# Side-chain mutations in a nanobody designed against a Treponema PIN domain protein

The chosen site on this Treponema PIN domain-containing protein posed a mixed chemical problem. Where two helices gave way to loops, it presented hydrophobic side chains among exposed backbone groups, with positive charges at the edges. A binder had to cover the nonpolar surface without leaving the polar groups buried and unpaired. All structures and outcomes here were computed, and none was measured in an assay.

Target sequence: MNGNILDTNIIIHILKGDSIVAGEAKKAGLIYIPVIVLGELMFGAEKSNLKQSNKEKYLRFCLSYPLLDVTRDVAQKYGKLKNILQTNGDILPENDIWISAIAITNEMTIITKDKHFERIPDLRIIKL

Starting nanobody (VHH) sequence: EVQLVESGGGLVQAGGSLRLSCVASGITIEDSQMAWYRQPPGNERDWVATIKGDETGYADSVKGRFTVSRDNAKNTLYLQMNSLEPEDTATYYCWDSEAFIWGQGTLVTVSS

The two are predicted to dock like this:
């Protein structure tokens, strides 16, 4: 196990002062942030009434942790995962498939509140 | 008041070594995730290494050359940098996830 990644909702909970979620992240091992999660946060900031303030807050949080990129290996994993999910009739948001591909490629556990990730084969999950 | 103070930077020839230190005060670093980042001249701050408990992680560019460690009794984070290359030239910062703060940085210059 090489570490843990946070999905977007977990980061939002931590930044809003959810001590239970922050405590669970602290109890986990190393924390990493997928670049796709940063993208979701940037989109959330662009939609908000406090665009610049939210961008600065989210960037500060995410760039304080190691960022995990979409690599060639991640792209190959994504293709395999998407085909398996389609064949099984499982419909997941595209970004969740990308985040899962990053997690599996790096042998990491995802910390999430989202049940969607349970449908992804070979994914390790800490469900809050 | 919480502070992180980096030291140990300097000028070194390629192939050389340096050991950076980051002394924390106002917090205990034993259980937090801490990291080293670096900012090359005119560039963005990049992650270098991270540590939490006994677990460590490294950027690909420094694997096998750099070692992150911690001395809990001294409340100090270390970065041992070996086989230094000119591309390692940067201001190095430490960071603590518990306090959510950065240090002031220490400059490392690697000459050809």
């Amino acid at each position: 196990m090489n570490g843990n990644i946070l999905d977007t909702n977990i980061i939002i909970h931590i930044l809003k002062g959810d001590s239970i979620v922050a405590g669970e992240a602290k109890k986990a091992g190393l924390i990493y942030i997928p670049v796709i999660v940063l993208g979701e946060l940037m989109f959330g900031a662009e939609k908000s009434n406090l665009k610049q303030s939210n961008k600065e807050k989210y960037l500060r949080f995410c760039l304080s942790y190691p960022l995990l990129d979409v690599t060639r290996d991640v792209a190959q994993k994504y293709g395999k995962l998407k085909n398996i999910l389609q064949t099984n009739g499982d419909i997941l948001p595209e970004n969740d498939i990308w985040i899962s591909a990053i997690a599996i490629t790096n042998e990491m556990t995802i910390i999430t509140k989202d049940k969607h990730f349970e449908r992804i084969p070979d994914l390790r999950i800490i469900k809050l | 008041e919480v502070q992180l103070v980096e030291s140990g930077g300097g000028l070194v020839q390629a192939g050389g070594s340096l050991r950076l230190s980051c002394v924390a005060s106002g917090i205990t670093i034993e259980d937090s995730q801490m990291a080293w980042y670096r900012q090359p001249p005119g560039n963005e701050r990049d992650w270098v290494a991270t540590i939490k408990g006994d677990e460590t992680g490294y950027a690909d560019s420094v694997k096998g050359r750099f070692t992150v460690s911690r001395d809990n009794a001294k409340n100090t984070l270390y970065l041992q940098m070996n086989s230094l290359e000119p591309e390692d030239t940067a201001t190095y910062y430490c960071w603590d996830s518990e306090a959510f703060i950065w240090g002031q940085g220490t400059l490392v210059t690697v000459s050809s």

Residues are numbered sequentially along each chain, without an antibody numbering scheme.

In the starting model, binder Gln33 in CDR1 lay against target Leu30, Ile31 and Tyr65. From CDR2, Lys52 hydrogen bonded to the target backbone at Ala25, Lys26, Ala28 and Gly29, while Thr50 and Glu55 met Leu30. From CDR3, Trp95, Ser97 and Phe100 covered parts of the stretch between target Arg60 and Tyr65, and Glu98 formed a salt bridge with target Lys26. Framework residues Tyr37 and Trp47 extended the interface around target Ser64 and Pro66. Each variant was made from the working design, the best so far, and compared with it.

## Contacts with the Leu30 loop and the Arg60 helix

After mutation of binder glutamine 33 to asparagine, binding was predicted to be greatly reduced. Gln33 had hydrogen bonded to the backbone of target Ile31 while touching Leu30, Ile31 and Tyr65. Asparagine, a methylene shorter, bonded to target Ser64 instead. The pose shifted, and binder Lys52 lost its bonds to Ala28 and Gly29 and its contact with Leu30. The amide alone was apparently insufficient without glutamine's reach.

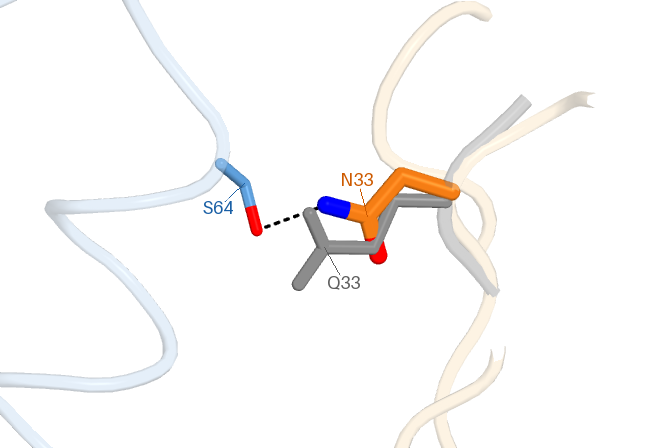
Glutamine 33 to asparagine near target Ser64, with the old binder laid onto the new pose, the old side chain in gray, the new in orange and target residues in blue. Here and below, any dashes link polar atoms that lie close in one sampled model; the text counts only contacts that most of the models share.

When binder phenylalanine 100 was mutated to asparagine, predicted binding stayed about level. The ring had rested against target Arg60 and Phe61, whereas asparagine touched only Arg60. The aromatic contact with Phe61 therefore seemed to contribute little, and the working design kept Phe100.

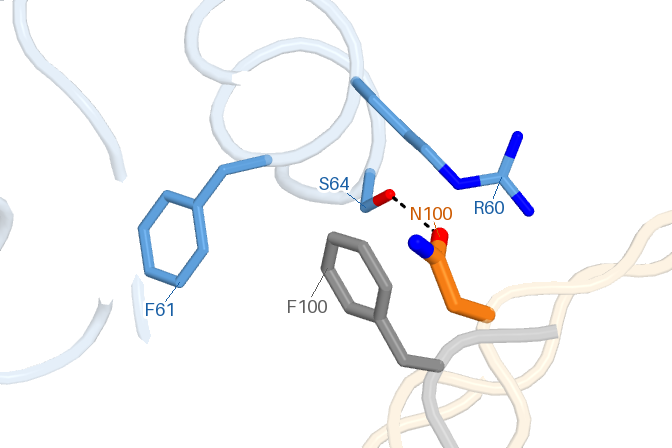
Phenylalanine 100 to asparagine, with target Arg60, Phe61 and Ser64.

Mutating binder glutamate 55 to serine left the variant on par with the working design in modelled binding. Serine still touched target Leu30 but lacked the hydrogen bond that Glu55 had made to its backbone. That bond may have been exposed enough for water to replace it cheaply. Glu55 was retained.

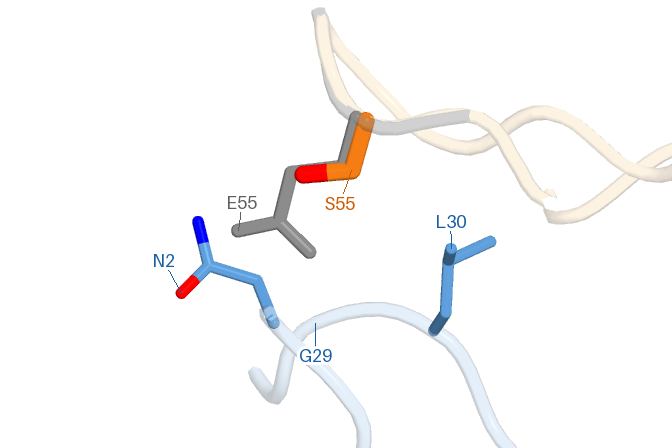
Glutamate 55 to serine, with target Asn2, Gly29 and Leu30.

For binder threonine 56 to aspartate, in CDR2, the predicted effect on binding was neutral. Both side chains only grazed target Leu30, so the added charge probably remained in solvent. The mutation was not adopted.

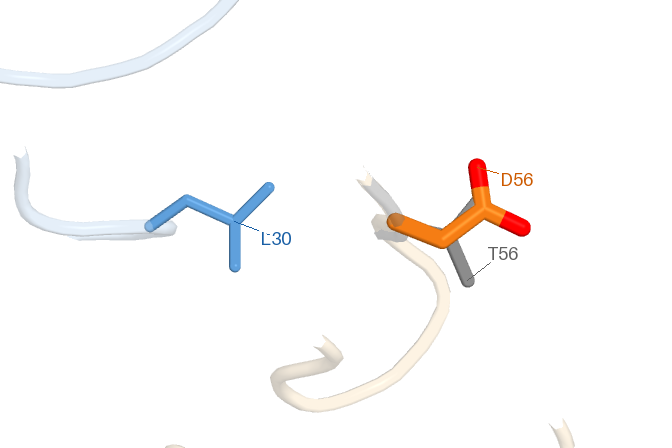
Threonine 56 to aspartate, with target Leu30.

## The surface around target Tyr65 and Leu30

Given binder serine 97 to aspartate, the model expected improved binding. Ser97 had simply lain against target Tyr65. Aspartate kept that contact and added a hydrogen bond to the tyrosine, a plausible source of the gain because a carboxylate is a good acceptor for a phenolic hydroxyl. This variant became the working design.

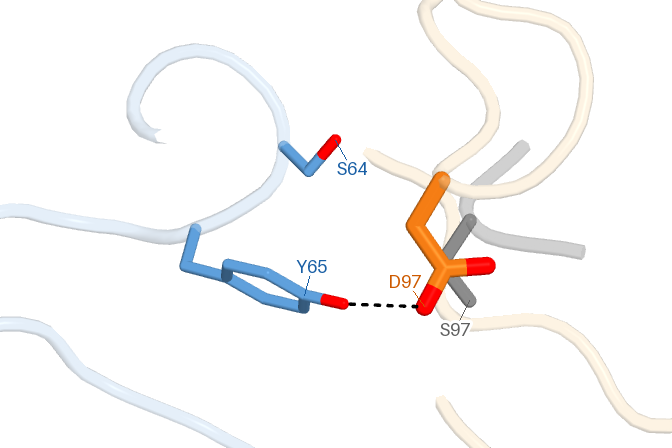
Serine 97 to aspartate, with target Ser64 and Tyr65.

Binding after mutation of binder glutamine 33 to histidine was computed to be much weaker. The nanobody took up a different pose, in which histidine touched and hydrogen bonded to target Ser64, giving up glutamine's contacts with Leu30, Ile31 and Tyr65. Although imidazole can both donate and accept hydrogen bonds, the rigid ring presumably could not reproduce the geometry of the flexible amide.

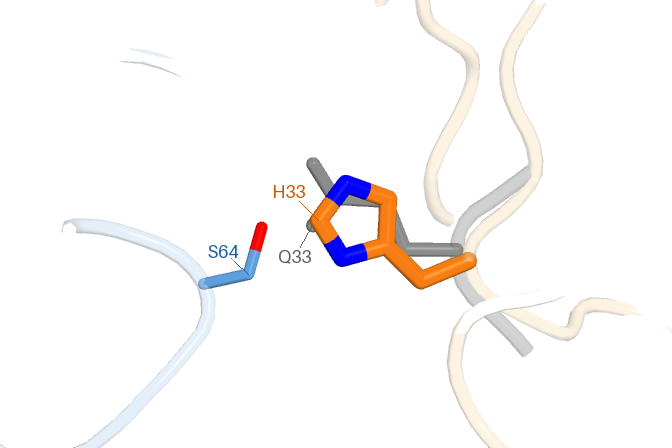
Glutamine 33 to histidine near target Ser64, with the old binder laid onto the new pose.

With binder threonine 56 mutated to asparagine, predicted binding hardly moved. The neutral amide brushed target Leu30 as lightly as threonine and aspartate had, consistent with a position at the margin of the interface. Thr56 stayed.

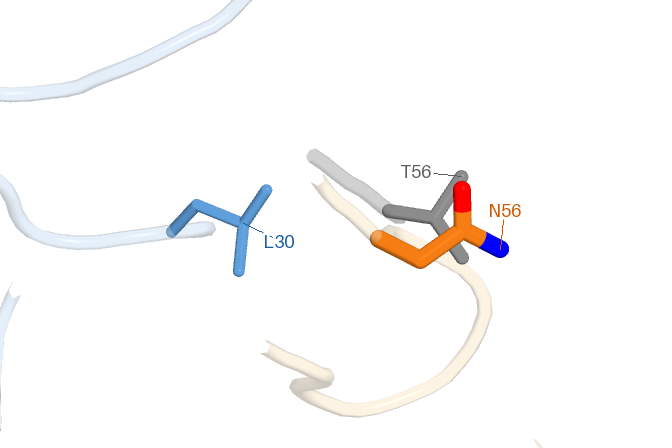
Threonine 56 to asparagine, with target Leu30.

Mutating binder glutamine 33 to methionine made the variant far inferior to the working design in predicted binding. Methionine preserved the contacts with target Leu30, Ile31 and Tyr65 and added Pro66, but made no hydrogen bond to the Ile31 backbone. Elsewhere, binder Trp95 gained contact with Tyr65, and Phe100 and Trp102 with Ser64, while Lys52 lost its bonds to Ala25, Ala28 and Gly29. Extra packing apparently could not compensate for the missing backbone hydrogen bonds.

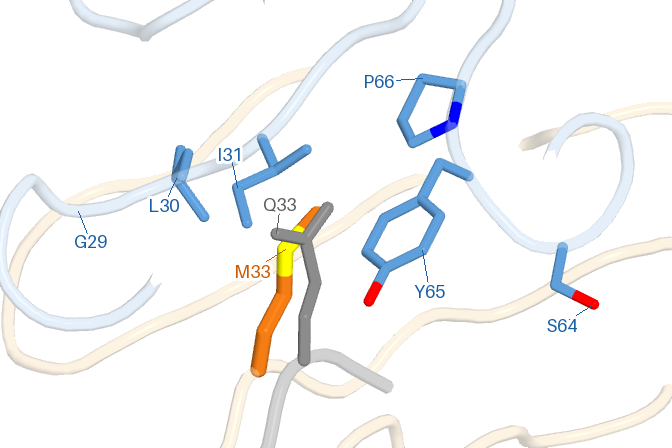
Glutamine 33 to methionine, with target Gly29, Leu30, Ile31, Ser64, Tyr65 and Pro66.

For binder aspartate 97 to tyrosine, the computed binding outlook was strongly negative. Asp97 had touched and hydrogen bonded to target Tyr65, but the variant could not be placed reliably, so its contacts were unknown. Since serine and aspartate both fitted, the aromatic ring may have been too large.

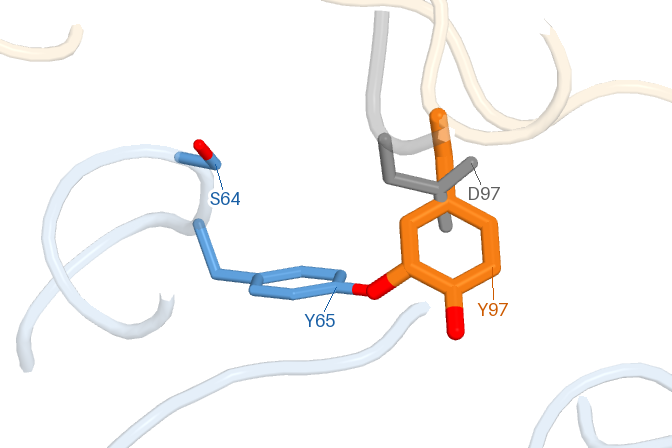
Aspartate 97 to tyrosine, with target Ser64 and Tyr65.

Given binder glutamine 33 to tyrosine, the model expected sharply diminished binding. No dependable arrangement of the complex emerged. A bulky ring would probably struggle to occupy glutamine's space among target Leu30, Ile31 and Tyr65 while also satisfying the Ile31 backbone.

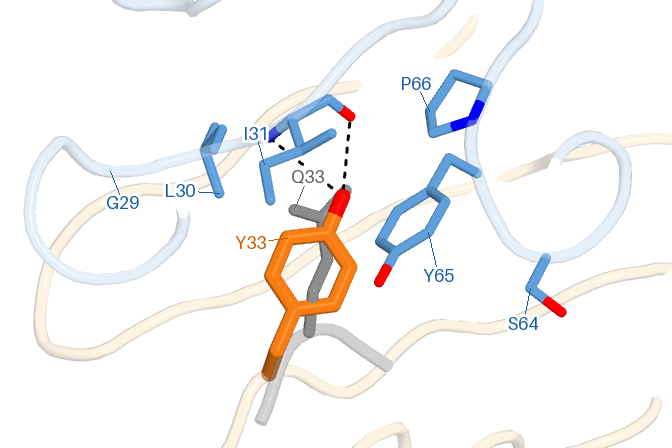
Glutamine 33 to tyrosine, with target Gly29, Leu30, Ile31, Ser64, Tyr65 and Pro66.

## CDR2 and the Arg60 edge

After mutation of binder isoleucine 51 to aspartate, predicted binding was reduced. Either residue made only glancing contact with target Leu30, but the neighboring binder Lys52 lost its bonds to the Ala25 and Ala28 backbone. Isoleucine here usually faces into the nanobody fold, so a charge may have disturbed the support for CDR2.

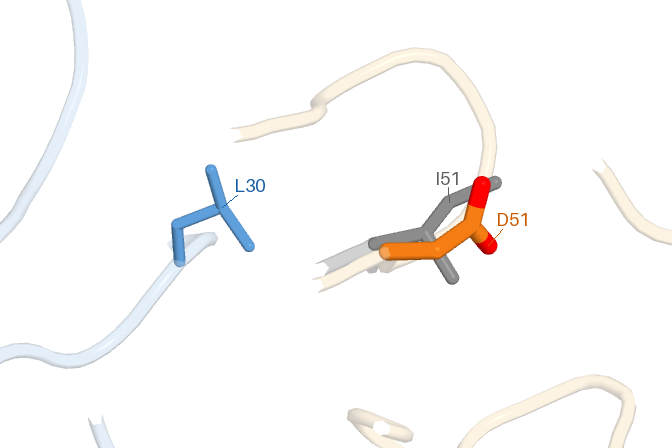
Isoleucine 51 to aspartate, with target Leu30.

When binder threonine 50 was mutated to leucine, modelled binding went down. Leucine retained threonine's contacts with target Leu30 and Pro66 and also reached Tyr32. These contacts did not explain the loss, although the larger side chain may have crowded the interface.

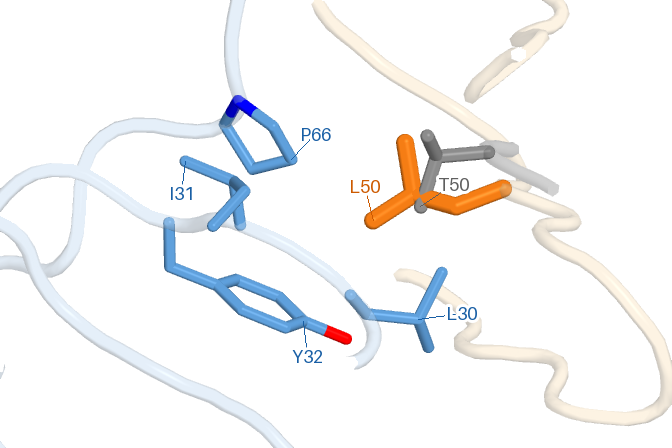
Threonine 50 to leucine, with target Leu30, Ile31, Tyr32 and Pro66.

Mutating binder phenylalanine 100 to methionine gave a variant predicted to bind better than the working design. By this stage Phe100 touched target Phe61 and hydrogen bonded to Arg60 through its own backbone. Methionine kept the bond and lost the Phe61 contact, so the contacts offered no clear reason for the gain. A flexible nonpolar chain may suit this edge better than either a ring or a short amide. Met100 was carried forward alongside Asp97.

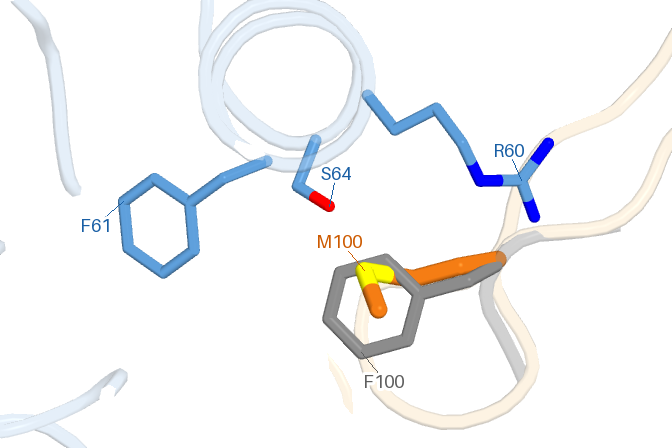
Phenylalanine 100 to methionine, with target Arg60, Phe61 and Ser64.

The computed outlook for binder threonine 56 to serine was neutral. Serine, like threonine, only skimmed target Leu30, and binder Thr50 lost its contact with that leucine at no evident cost. Position 56 again appeared indifferent among small polar residues, and threonine was kept.

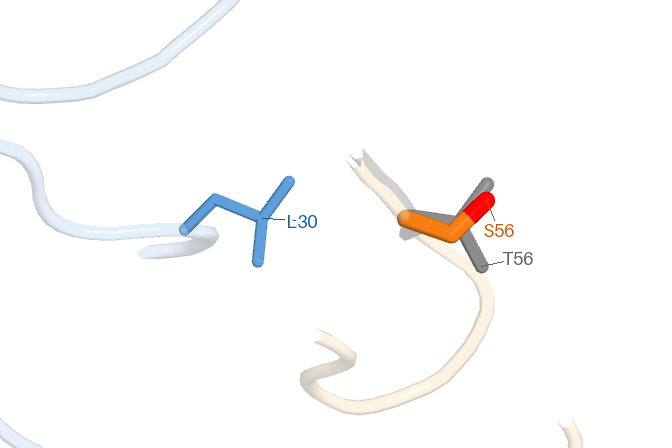
Threonine 56 to serine, with target Leu30.

## Target Ile31 and the Leu63 to Pro66 stretch

Given binder glutamine 33 to isoleucine, the model expected far weaker binding. It could not settle on a trustworthy pose. Isoleucine is branched near the backbone and has no polar side-chain group, so it presumably matched neither glutamine's shape nor its bond to target Ile31.

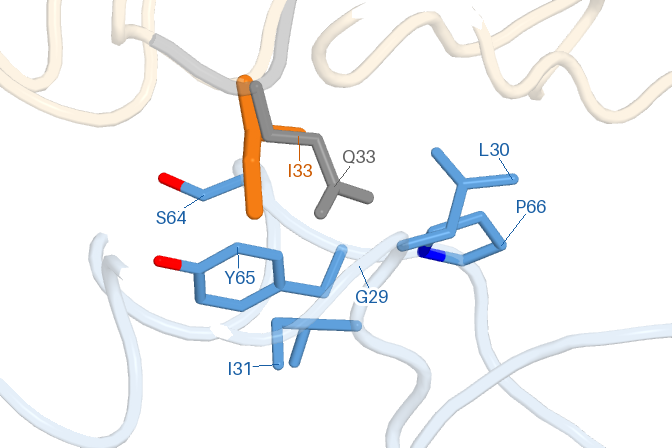
Glutamine 33 to isoleucine, with the variant laid onto the earlier design's pose beside target Gly29, Leu30, Ile31, Ser64, Tyr65 and Pro66.

Binding after mutation of binder alanine 35 to valine, in CDR1, was predicted to improve. Alanine had made no consistent contact with the target, whereas valine lightly touched Leu63, Ser64, Tyr65 and Pro66. Binder Trp47 gained a hydrogen bond to the target Leu67 backbone and Met100 came to rest against Arg60, although Asp97 lost its bond to Tyr65. The added methyl groups may have filled a small gap and reseated the surrounding residues. Val35 joined the working design.

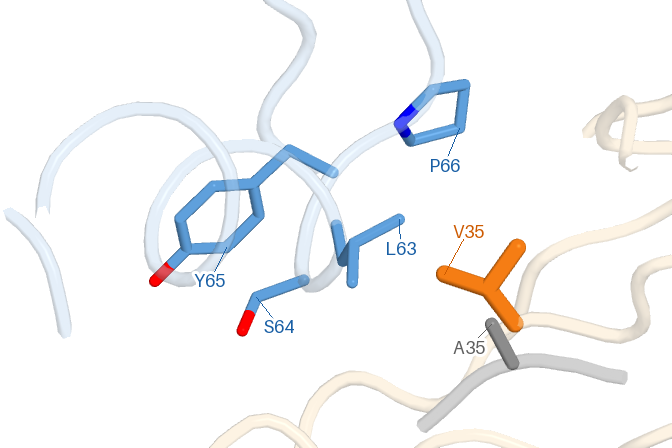
Alanine 35 to valine, with target Leu63, Ser64, Tyr65 and Pro66.

When binder aspartate 97 was mutated back to serine, predicted binding stayed about the same. Asp97 now lay against target Ser64 and Tyr65 without a hydrogen bond, and serine touched both only faintly. Aspartate's earlier advantage may thus have depended on the bond that disappeared when Val35 was introduced. The working design kept Asp97.

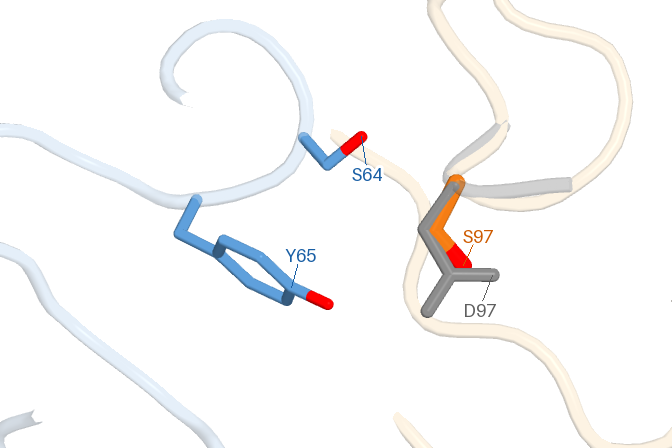
Aspartate 97 to serine, with target Ser64 and Tyr65.

Mutating binder glutamine 33 to glutamate left the variant far inferior to the working design in computed binding, with no reliable pose. Glutamate has nearly the same shape as glutamine, but carries a charge and lacks the amide's hydrogen-bond donor. The result suggested that the target Ile31 backbone needed that donor, or that a charge was too costly to bury beside Leu30 and Tyr65.

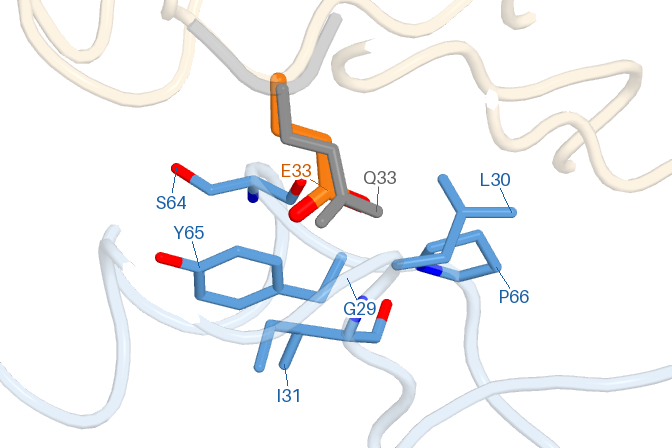
Glutamine 33 to glutamate, with the variant laid onto the earlier design's pose beside target Gly29, Leu30, Ile31, Ser64, Tyr65 and Pro66.

## The final complex

The best design combined serine 97 to aspartate, phenylalanine 100 to methionine and alanine 35 to valine. It was predicted to bind far better than the starting nanobody, and its interface was modelled with confidence.

Final sequence: EVQLVESGGGLVQAGGSLRLSCVASGITIEDSQMVWYRQPPGNERDWVATIKGDETGYADSVKGRFTVSRDNAKNTLYLQMNSLEPEDTATYYCWDDEAMIWGQGTLVTVSS

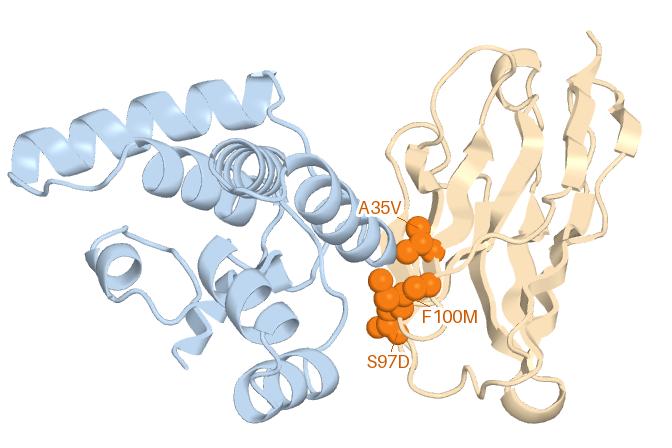
The whole final complex, with the target in pale blue, the binder in pale orange and the side chains that differ from the start as orange spheres.

## What the target wants from a binder

The predictions favored pairing the exposed backbone of the target's Ala25 to Ile31 segment. Binder position 33 called for glutamine, whose long, neutral amide bonded to Ile31; shorter, aromatic, hydrophobic and acidic replacements all caused large predicted losses. Binder Lys52 was never mutated, but its backbone bonds were disrupted in several variants with weaker predicted binding. This argues for keeping the lysine and the hydrophobic Ile51 beside it.

Along the target's Arg60 to Leu67 stretch, the predictions favored modest side chains: valine at binder position 35, flexible methionine at 100, and aspartate or serine at 97. Binder Tyr37, Trp47, Trp95 and Trp102 supplied aromatic contacts here, and Glu98 paired with target Lys26, though none of these was tested by mutation. Binder position 55 tolerated serine, and position 56 accepted each small polar residue tried.

The changes to avoid, on these predictions, were replacement of Gln33, a negative charge at position 51, and added bulk such as leucine at 50 or tyrosine at 97. Additional contacts did not by themselves improve predicted binding.